Antibody Fv variants against an HTH cro/C1-type domain-containing protein

Target, an HTH cro/C1-type domain-containing protein: MSQQHRKWNELVKERIEKRGWSQTDLAIVVGVSPSTITQLFKDGKGSDDLKLRINKKLRINEPWEKFED

Starting Fv: VH: QVQLVQSGAEVKKPGASVKVSCKGSGYTFANRAIHWVRQAPGQRLEWIGEIKPKDGSTRYNQKFKGRVTLTVDISASTAYMELSSLRSEDTAVYYCARATSLIPLLEIWGQGTLVTVSS VL: DVVMTQSPLSLPVTPGEPASISCRSSQSLPKYYGLPLLNWYLQKPGQSPQLLIYGASVRESGVPDRFSGSGSGTDFTLKISRVEAEDVGVYYCMQSSQYPFTFGQGTKVEIK

All structures and binding outcomes here were computed predictions, and none was measured. Residues are numbered sequentially along each chain, not by an antibody scheme.

The site ran from target Glu17, through the Gly20–Ser22 loop, to helical positions from Thr24 to Thr38. In the starting design, CDR-H1 met target Glu17 and the loop, CDR-H3 covered target Thr24, Asp25 and the hydrophobic Trp21, Ile28 and Val29, and the light chain reached target Thr24, Ile28, Pro34 and Thr38. Each variant was built on and compared with the template, meaning the best design so far.

What heavy-chain Arg32→Tyr did, basically, was leave predicted binding as it was. This CDR-H1 arginine had lain along the target loop, hydrogen-bonding to the Gly20 backbone. Tyrosine bonded instead to target Glu17 and the Trp21 backbone, while some packing on target Thr24 was lost elsewhere. Gains and losses apparently cancelled, and the swap was not kept.

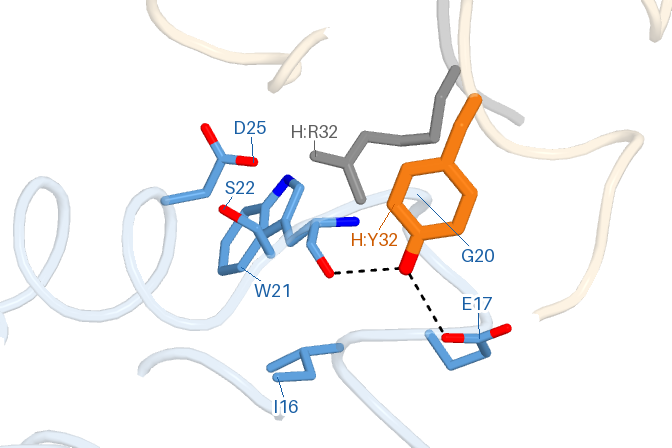
Heavy-chain Arg32→Tyr near target Glu17, Gly20 and Trp21, with the old side chain gray, the new one orange and target residues blue. Here and below, any dashes link polar atoms that lie close in one sampled model; the text counts only contacts that most of the models share.

Next to the template, the heavy-chain Asn31→Thr + light-chain Glu60→Thr variant was predicted to bind better. Heavy-chain Thr31 stayed against target Gly20 but lacked the asparagine's hydrogen bond to the Glu17 backbone. In CDR-L2, light-chain position 60 gave up its bond to target Thr24 and only grazed Pro34. These losses did not explain the gain, although removing a charge from the edge of an interface can lower the cost of shedding water. Both swaps entered the template.

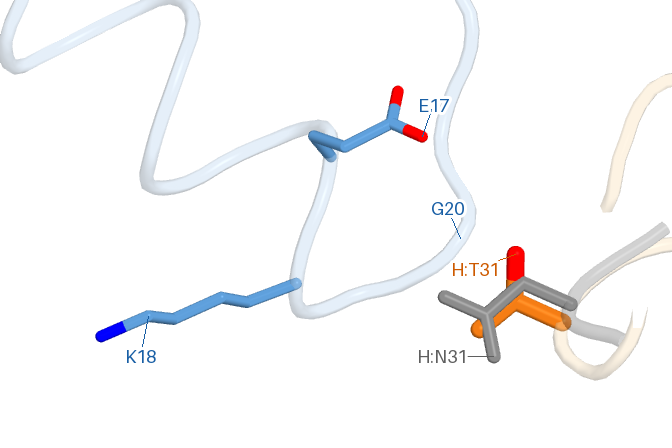
Heavy-chain Asn31→Thr beside target Glu17, Lys18 and Gly20.

The computed verdict on heavy-chain Arg32→His was that it was inconsequential. Histidine still rested on target Trp21 and Ser22, but the arginine's bonds to the loop backbone were gone, as was a bond from heavy-chain Glu107 to target Ser22. The long, charged side chain seemed dispensable. The template stayed as it was.

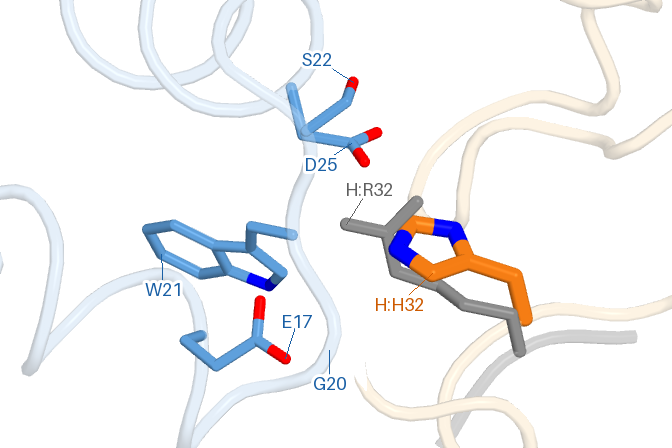
Heavy-chain Arg32→His beside target Gly20, Trp21 and Ser22.

With heavy-chain Arg32→His + Ser101→Ala included, the binder was expected to track the template closely. Histidine only brushed the target loop. In CDR-H3, alanine lacked the hydroxyl that had bonded to target Gly20, but its backbone still bonded to Asp25. Several polar contacts around the loop thus appeared to be worth little, and the pair was set aside.

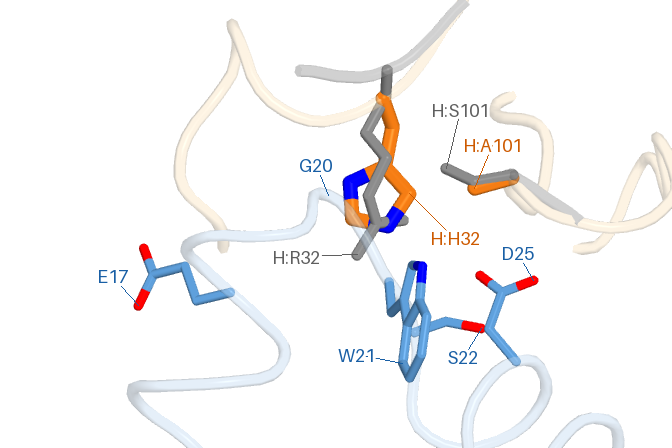
Heavy-chain Arg32→His + Ser101→Ala with target Gly20, Trp21, Ser22 and Asp25.

With heavy-chain Arg32→His + light-chain Tyr32→Arg, the prediction was that the binder might well hold the target more avidly. Histidine again made only glancing contact with the loop. Light-chain position 32, in CDR-L1, had no steady target contact before or after, but nearby light-chain Leu35 now settled against target Ile28. Since the histidine alone had been neutral on the same template, the light-chain arginine probably made the difference, perhaps by adjusting its own loop. Both swaps were carried forward.

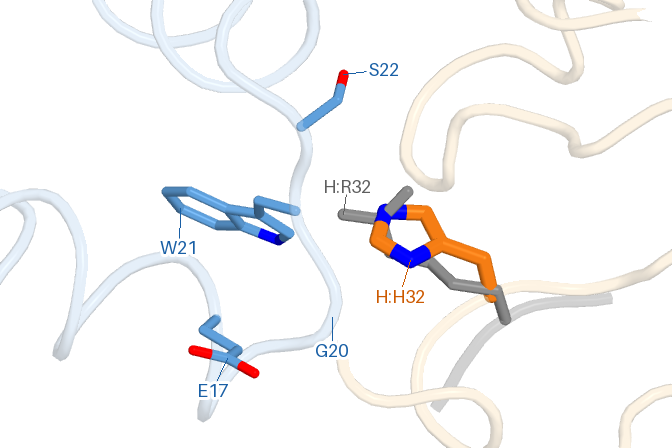
Heavy-chain Arg32→His with target Glu17, Gly20, Trp21 and Ser22.

What heavy-chain Leu102→Lys + Glu107→His did was sharply reduce predicted binding. In the template, the leucine lay against target Trp21, Asp25 and Val29, and the glutamate accepted a hydrogen bond from target Thr24. The variant could not be placed reliably on the target, so its contacts were unknown. A charge on a largely hydrophobic patch and the loss of a good acceptor were both plausible causes. Neither swap was kept.

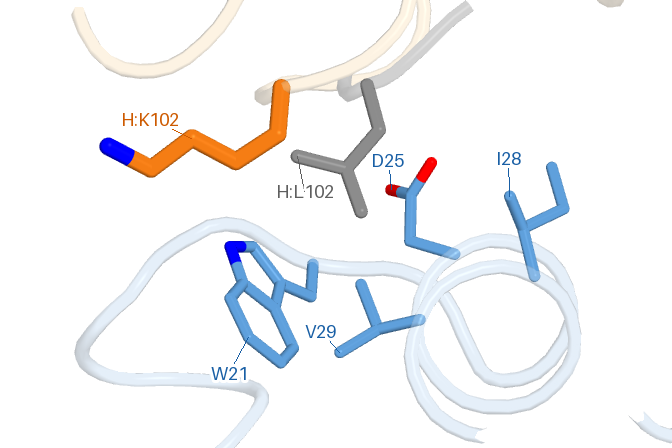
Heavy-chain Leu102→Lys with target Trp21, Asp25, Ile28 and Val29.

Compared with the template, the light-chain Leu35→Phe variant bound worse in the prediction. Both side chains touched target Ile28, while light-chain Ser61 traded its hydrogen bond to the target Pro34 backbone for simple packing. The larger, rigid ring may have nudged the light chain out of position. Leucine stayed.

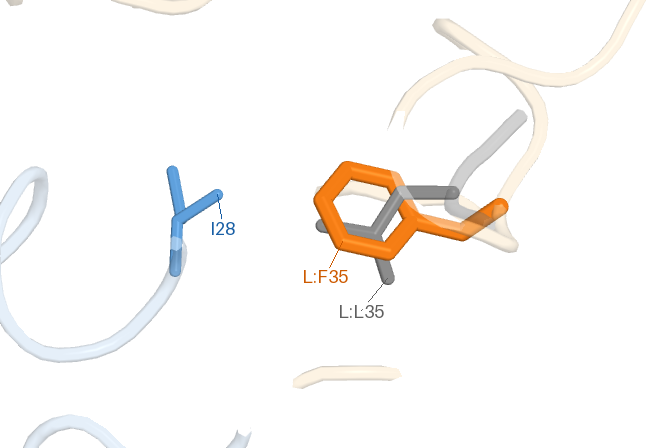
Light-chain Leu35→Phe beside target Ile28.

Heavy-chain Ser101→Ala, taken alone, was judged inconsequential for predicted binding. The side-chain bond to target Gly20 disappeared, the backbone bond to Asp25 survived, and heavy-chain Glu107 regained its bond to target Ser22. The hydroxyl again looked optional, but with nothing gained the template kept serine.

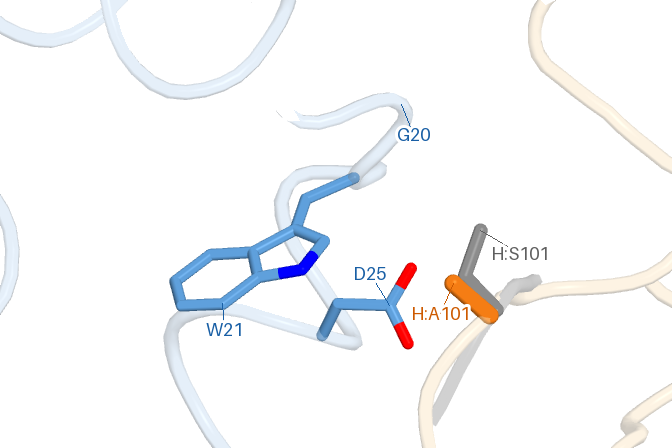
Heavy-chain Ser101→Ala near target Gly20, Trp21 and Asp25.

As long as heavy-chain Thr100→Ala + light-chain Tyr54→His was included, the binder was expected to fall far short of the template. The CDR-H3 threonine had touched target Thr24, and the framework tyrosine had spanned target Thr24, Ile28 and Pro34. No trustworthy bound arrangement emerged for the variant. Both swaps shrank side chains around the same target residue and may have left it poorly covered, but their effects could not be separated. Both were dropped.

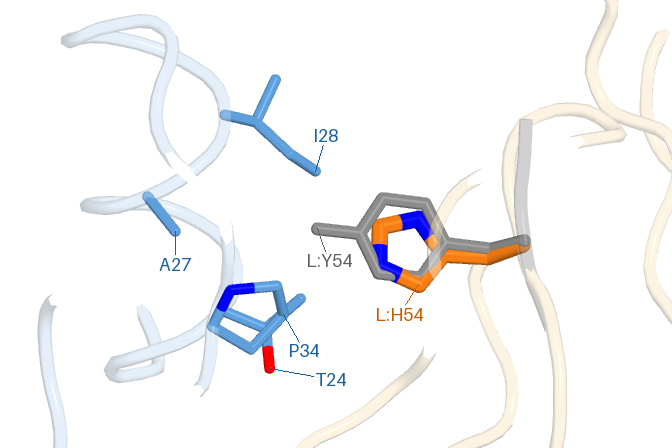
Light-chain Tyr54→His, with the variant laid onto the template's pose, near target Thr24, Ala27, Ile28 and Pro34.

With heavy-chain Thr31→Asn, a return to the starting residue, the modelled binder held the target more avidly. The amide restored the hydrogen bond to the backbone of target Glu17. Neighbouring heavy-chain His32 also bonded to target Glu17 and closed onto Gly20, although heavy-chain Ser101 lost its bond to that glycine. A firmer hold on the glutamate was the likely benefit, and this variant became the template. The result also hinted that light-chain Glu60→Thr had driven the earlier paired gain, though that swap was never tested alone.

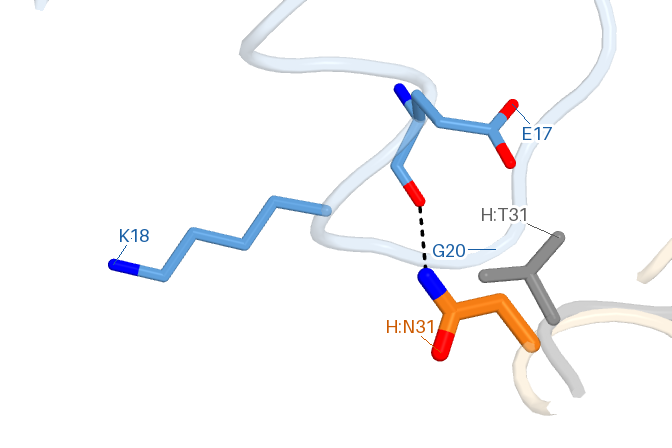
Heavy-chain Thr31→Asn beside target Glu17, Lys18 and Gly20.

Heavy-chain Pro104→Gly + light-chain Thr60→Met basically left predicted binding unchanged. Neither proline nor glycine at this CDR-H3 position made steady target contact, and methionine only skimmed target Thr24 and Pro34. Elsewhere, some packing was lost on target Trp21 and some gained on Pro34. Both positions seemed peripheral enough to tolerate these swaps, which were not adopted.

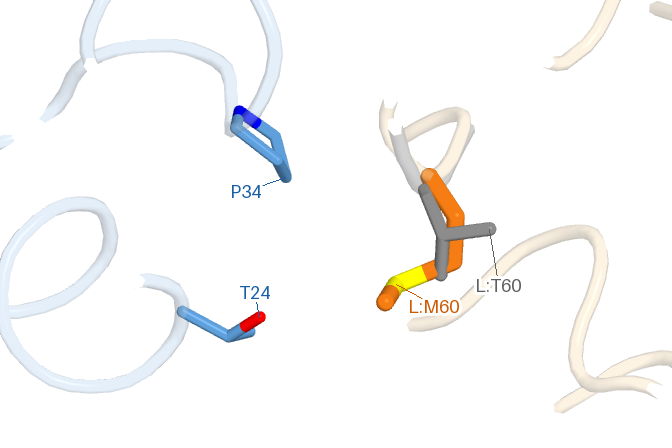
Light-chain Thr60→Met near target Thr24 and Pro34.

Next to the template, the light-chain Arg59→Glu + Thr60→Asn variant was predicted to bind worse. Both CDR-L2 positions stayed at the fringe of target Pro34, so local contacts offered no explanation. Across the interface, heavy-chain Thr28 and His32 each lost a hydrogen bond to target Glu17, while heavy-chain Asn31 gained one. The charge reversal might have shifted how the Fv sat, but it was not isolated. The template was retained.

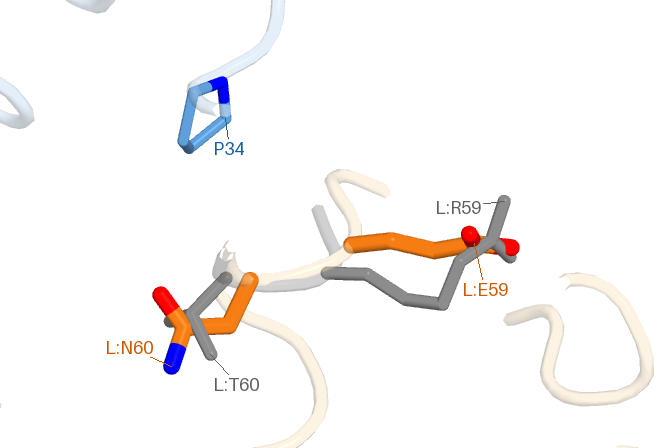
Light-chain Arg59→Glu + Thr60→Asn near target Pro34.

For heavy-chain Thr100→Leu, the computed verdict was strongly detrimental. Leucine touched target Asp25 as well as Thr24, yet heavy-chain Thr28 and Asn31 both lost hydrogen bonds to target Glu17. A bulkier, nonpolar side chain beside a carboxylate probably suited this polar spot poorly and may have displaced CDR-H1. Extra local contact did not mean a better fit, and threonine stayed.

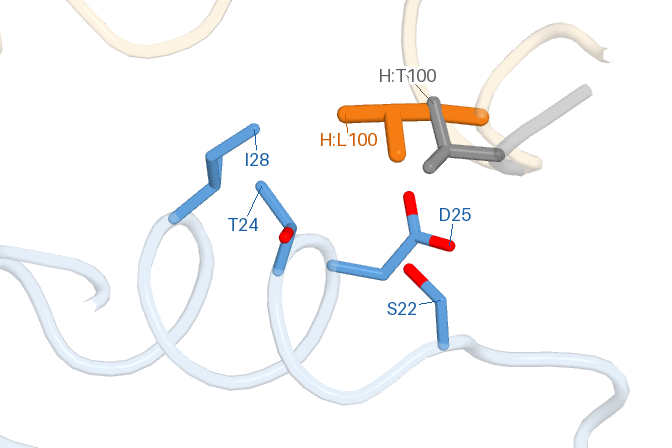
Heavy-chain Thr100→Leu among target Ser22, Thr24, Asp25 and Ile28.

As long as it carried heavy-chain Tyr27→Lys + Glu107→Asn, the binder was expected to underperform the template by a wide margin. In CDR-H1, lysine formed a salt bridge with target Glu17, which tyrosine had hardly reached, but heavy-chain Thr28 and His32 lost their bonds to that residue. The shorter, neutral asparagine gave up the glutamate's bonds to target Ser22 and Thr24. The salt bridge evidently could not make up for the disrupted hydrogen bonding, and the pair was discarded.

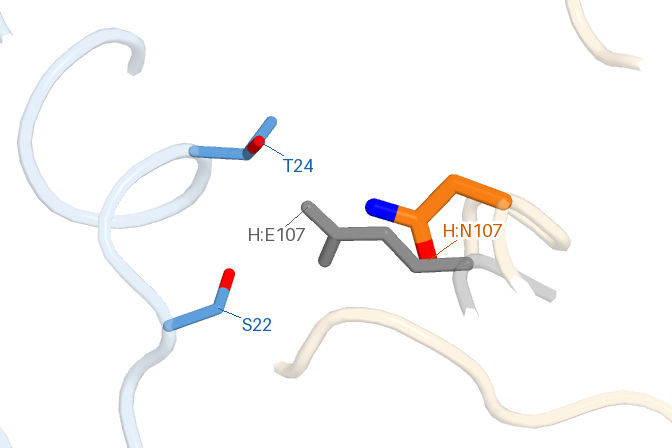
Heavy-chain Glu107→Asn near target Ser22 and Thr24.

With heavy-chain Leu105→Asn, the prediction was that the binder might well bind far less avidly. Leucine had only grazed target Thr24 and Ile28, and asparagine made no steady contact, a change too small to account for the drop. The leucine may have supported the shape of CDR-H3 through hydrophobic packing that an amide could not supply. It was retained.

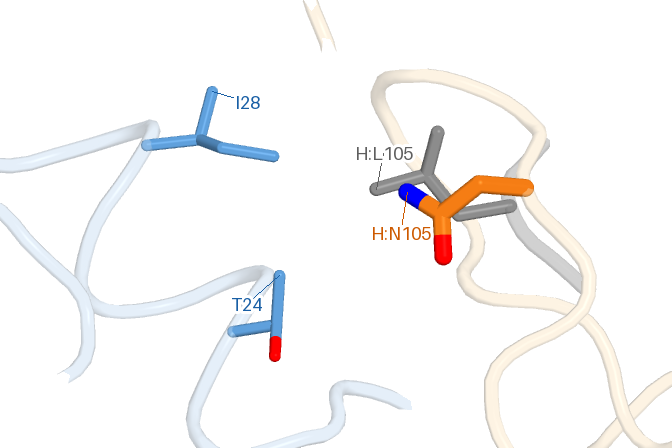
Heavy-chain Leu105→Asn near target Thr24 and Ile28.

What heavy-chain Leu102→Arg + Leu105→Thr did was cut modelled binding severely. Arginine kept the contacts with target Trp21, Asp25 and Val29 and added Ile28, while threonine had no steady contact. Heavy-chain His32 lost its hold on target Glu17 and Gly20, and light-chain Leu35 left target Ile28. Charge against the hydrophobic patch, weaker loop support or both could have been responsible, in line with the earlier variants at these positions. Neither swap was adopted.

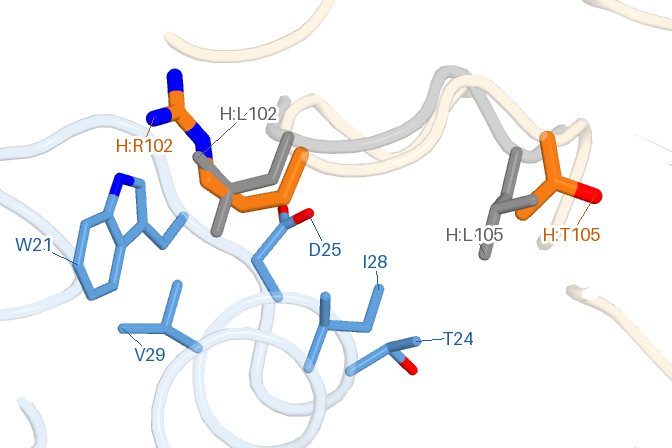
Heavy-chain Leu102→Arg + Leu105→Thr with target Trp21, Thr24, Asp25, Ile28 and Val29.

Set against the template, the light-chain Tyr54→Arg + Ser61→Thr variant was predicted to bind far worse. Arginine reached only target Ile28, where the ring had also covered Thr24 and Pro34. Threonine engaged target Ser35 in place of the serine's bonds to Pro34 and Thr38, and light-chain Val58 also came away from target Pro34. Uncovering that proline probably contributed, though neither swap could be singled out. The template stood.

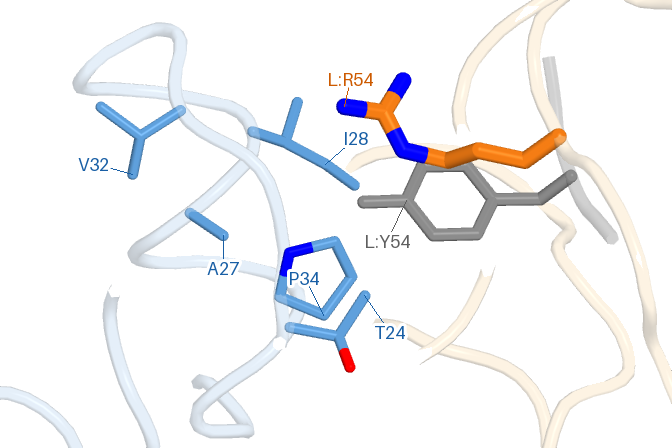
Light-chain Tyr54→Arg near target Thr24, Ile28 and Pro34.

The best design overall was the template left by heavy-chain Thr31→Asn. It differed from the start by heavy-chain Arg32→His + light-chain Tyr32→Arg + light-chain Glu60→Thr and was predicted to bind far better, with moderate confidence in the modelled interface.

Its sequence: VH: QVQLVQSGAEVKKPGASVKVSCKGSGYTFANHAIHWVRQAPGQRLEWIGEIKPKDGSTRYNQKFKGRVTLTVDISASTAYMELSSLRSEDTAVYYCARATSLIPLLEIWGQGTLVTVSS VL: DVVMTQSPLSLPVTPGEPASISCRSSQSLPKRYGLPLLNWYLQKPGQSPQLLIYGASVRTSGVPDRFSGSGSGTDFTLKISRVEAEDVGVYYCMQSSQYPFTFGQGTKVEIK

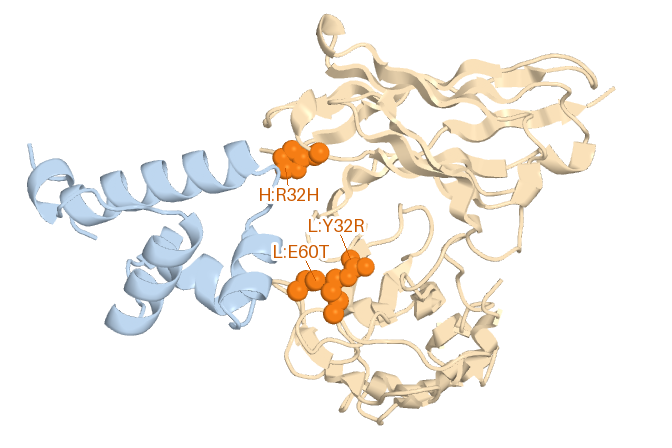
The whole final complex, with the target pale blue, the binder pale orange and side chains that differ from the start as orange spheres.

Overall, the predictions favored a hydrophobic centre flanked by hydrogen bonds. Heavy-chain Leu102 and Ile103 covered target Trp21, Ile28 and Val29, apparently supported by a nonpolar heavy-chain Leu105. Light-chain Tyr54 laid a broad aromatic ring across target Thr24, Ile28 and Pro34, and leucine suited light-chain position 35 better than phenylalanine. On the flanks, the favored arrangement had heavy-chain Thr28, Asn31 and His32 bonding to target Glu17, a compact heavy-chain Thr100 beside target Thr24, heavy-chain Glu107 accepting bonds from target Ser22 and Thr24, and a small light-chain Ser61 reaching target Pro34 and Thr38. At the periphery, the predictions leaned toward arginine at light-chain position 32 and, less certainly, threonine over glutamate at light-chain position 60. They tolerated the swaps tried at heavy-chain positions 32, 101 and 104. They disfavored variants that put charged or polar residues in place of heavy-chain Leu102 or Leu105, added bulk at heavy-chain position 100, or replaced light-chain Tyr54 or heavy-chain Glu107, although much of that evidence came from paired swaps.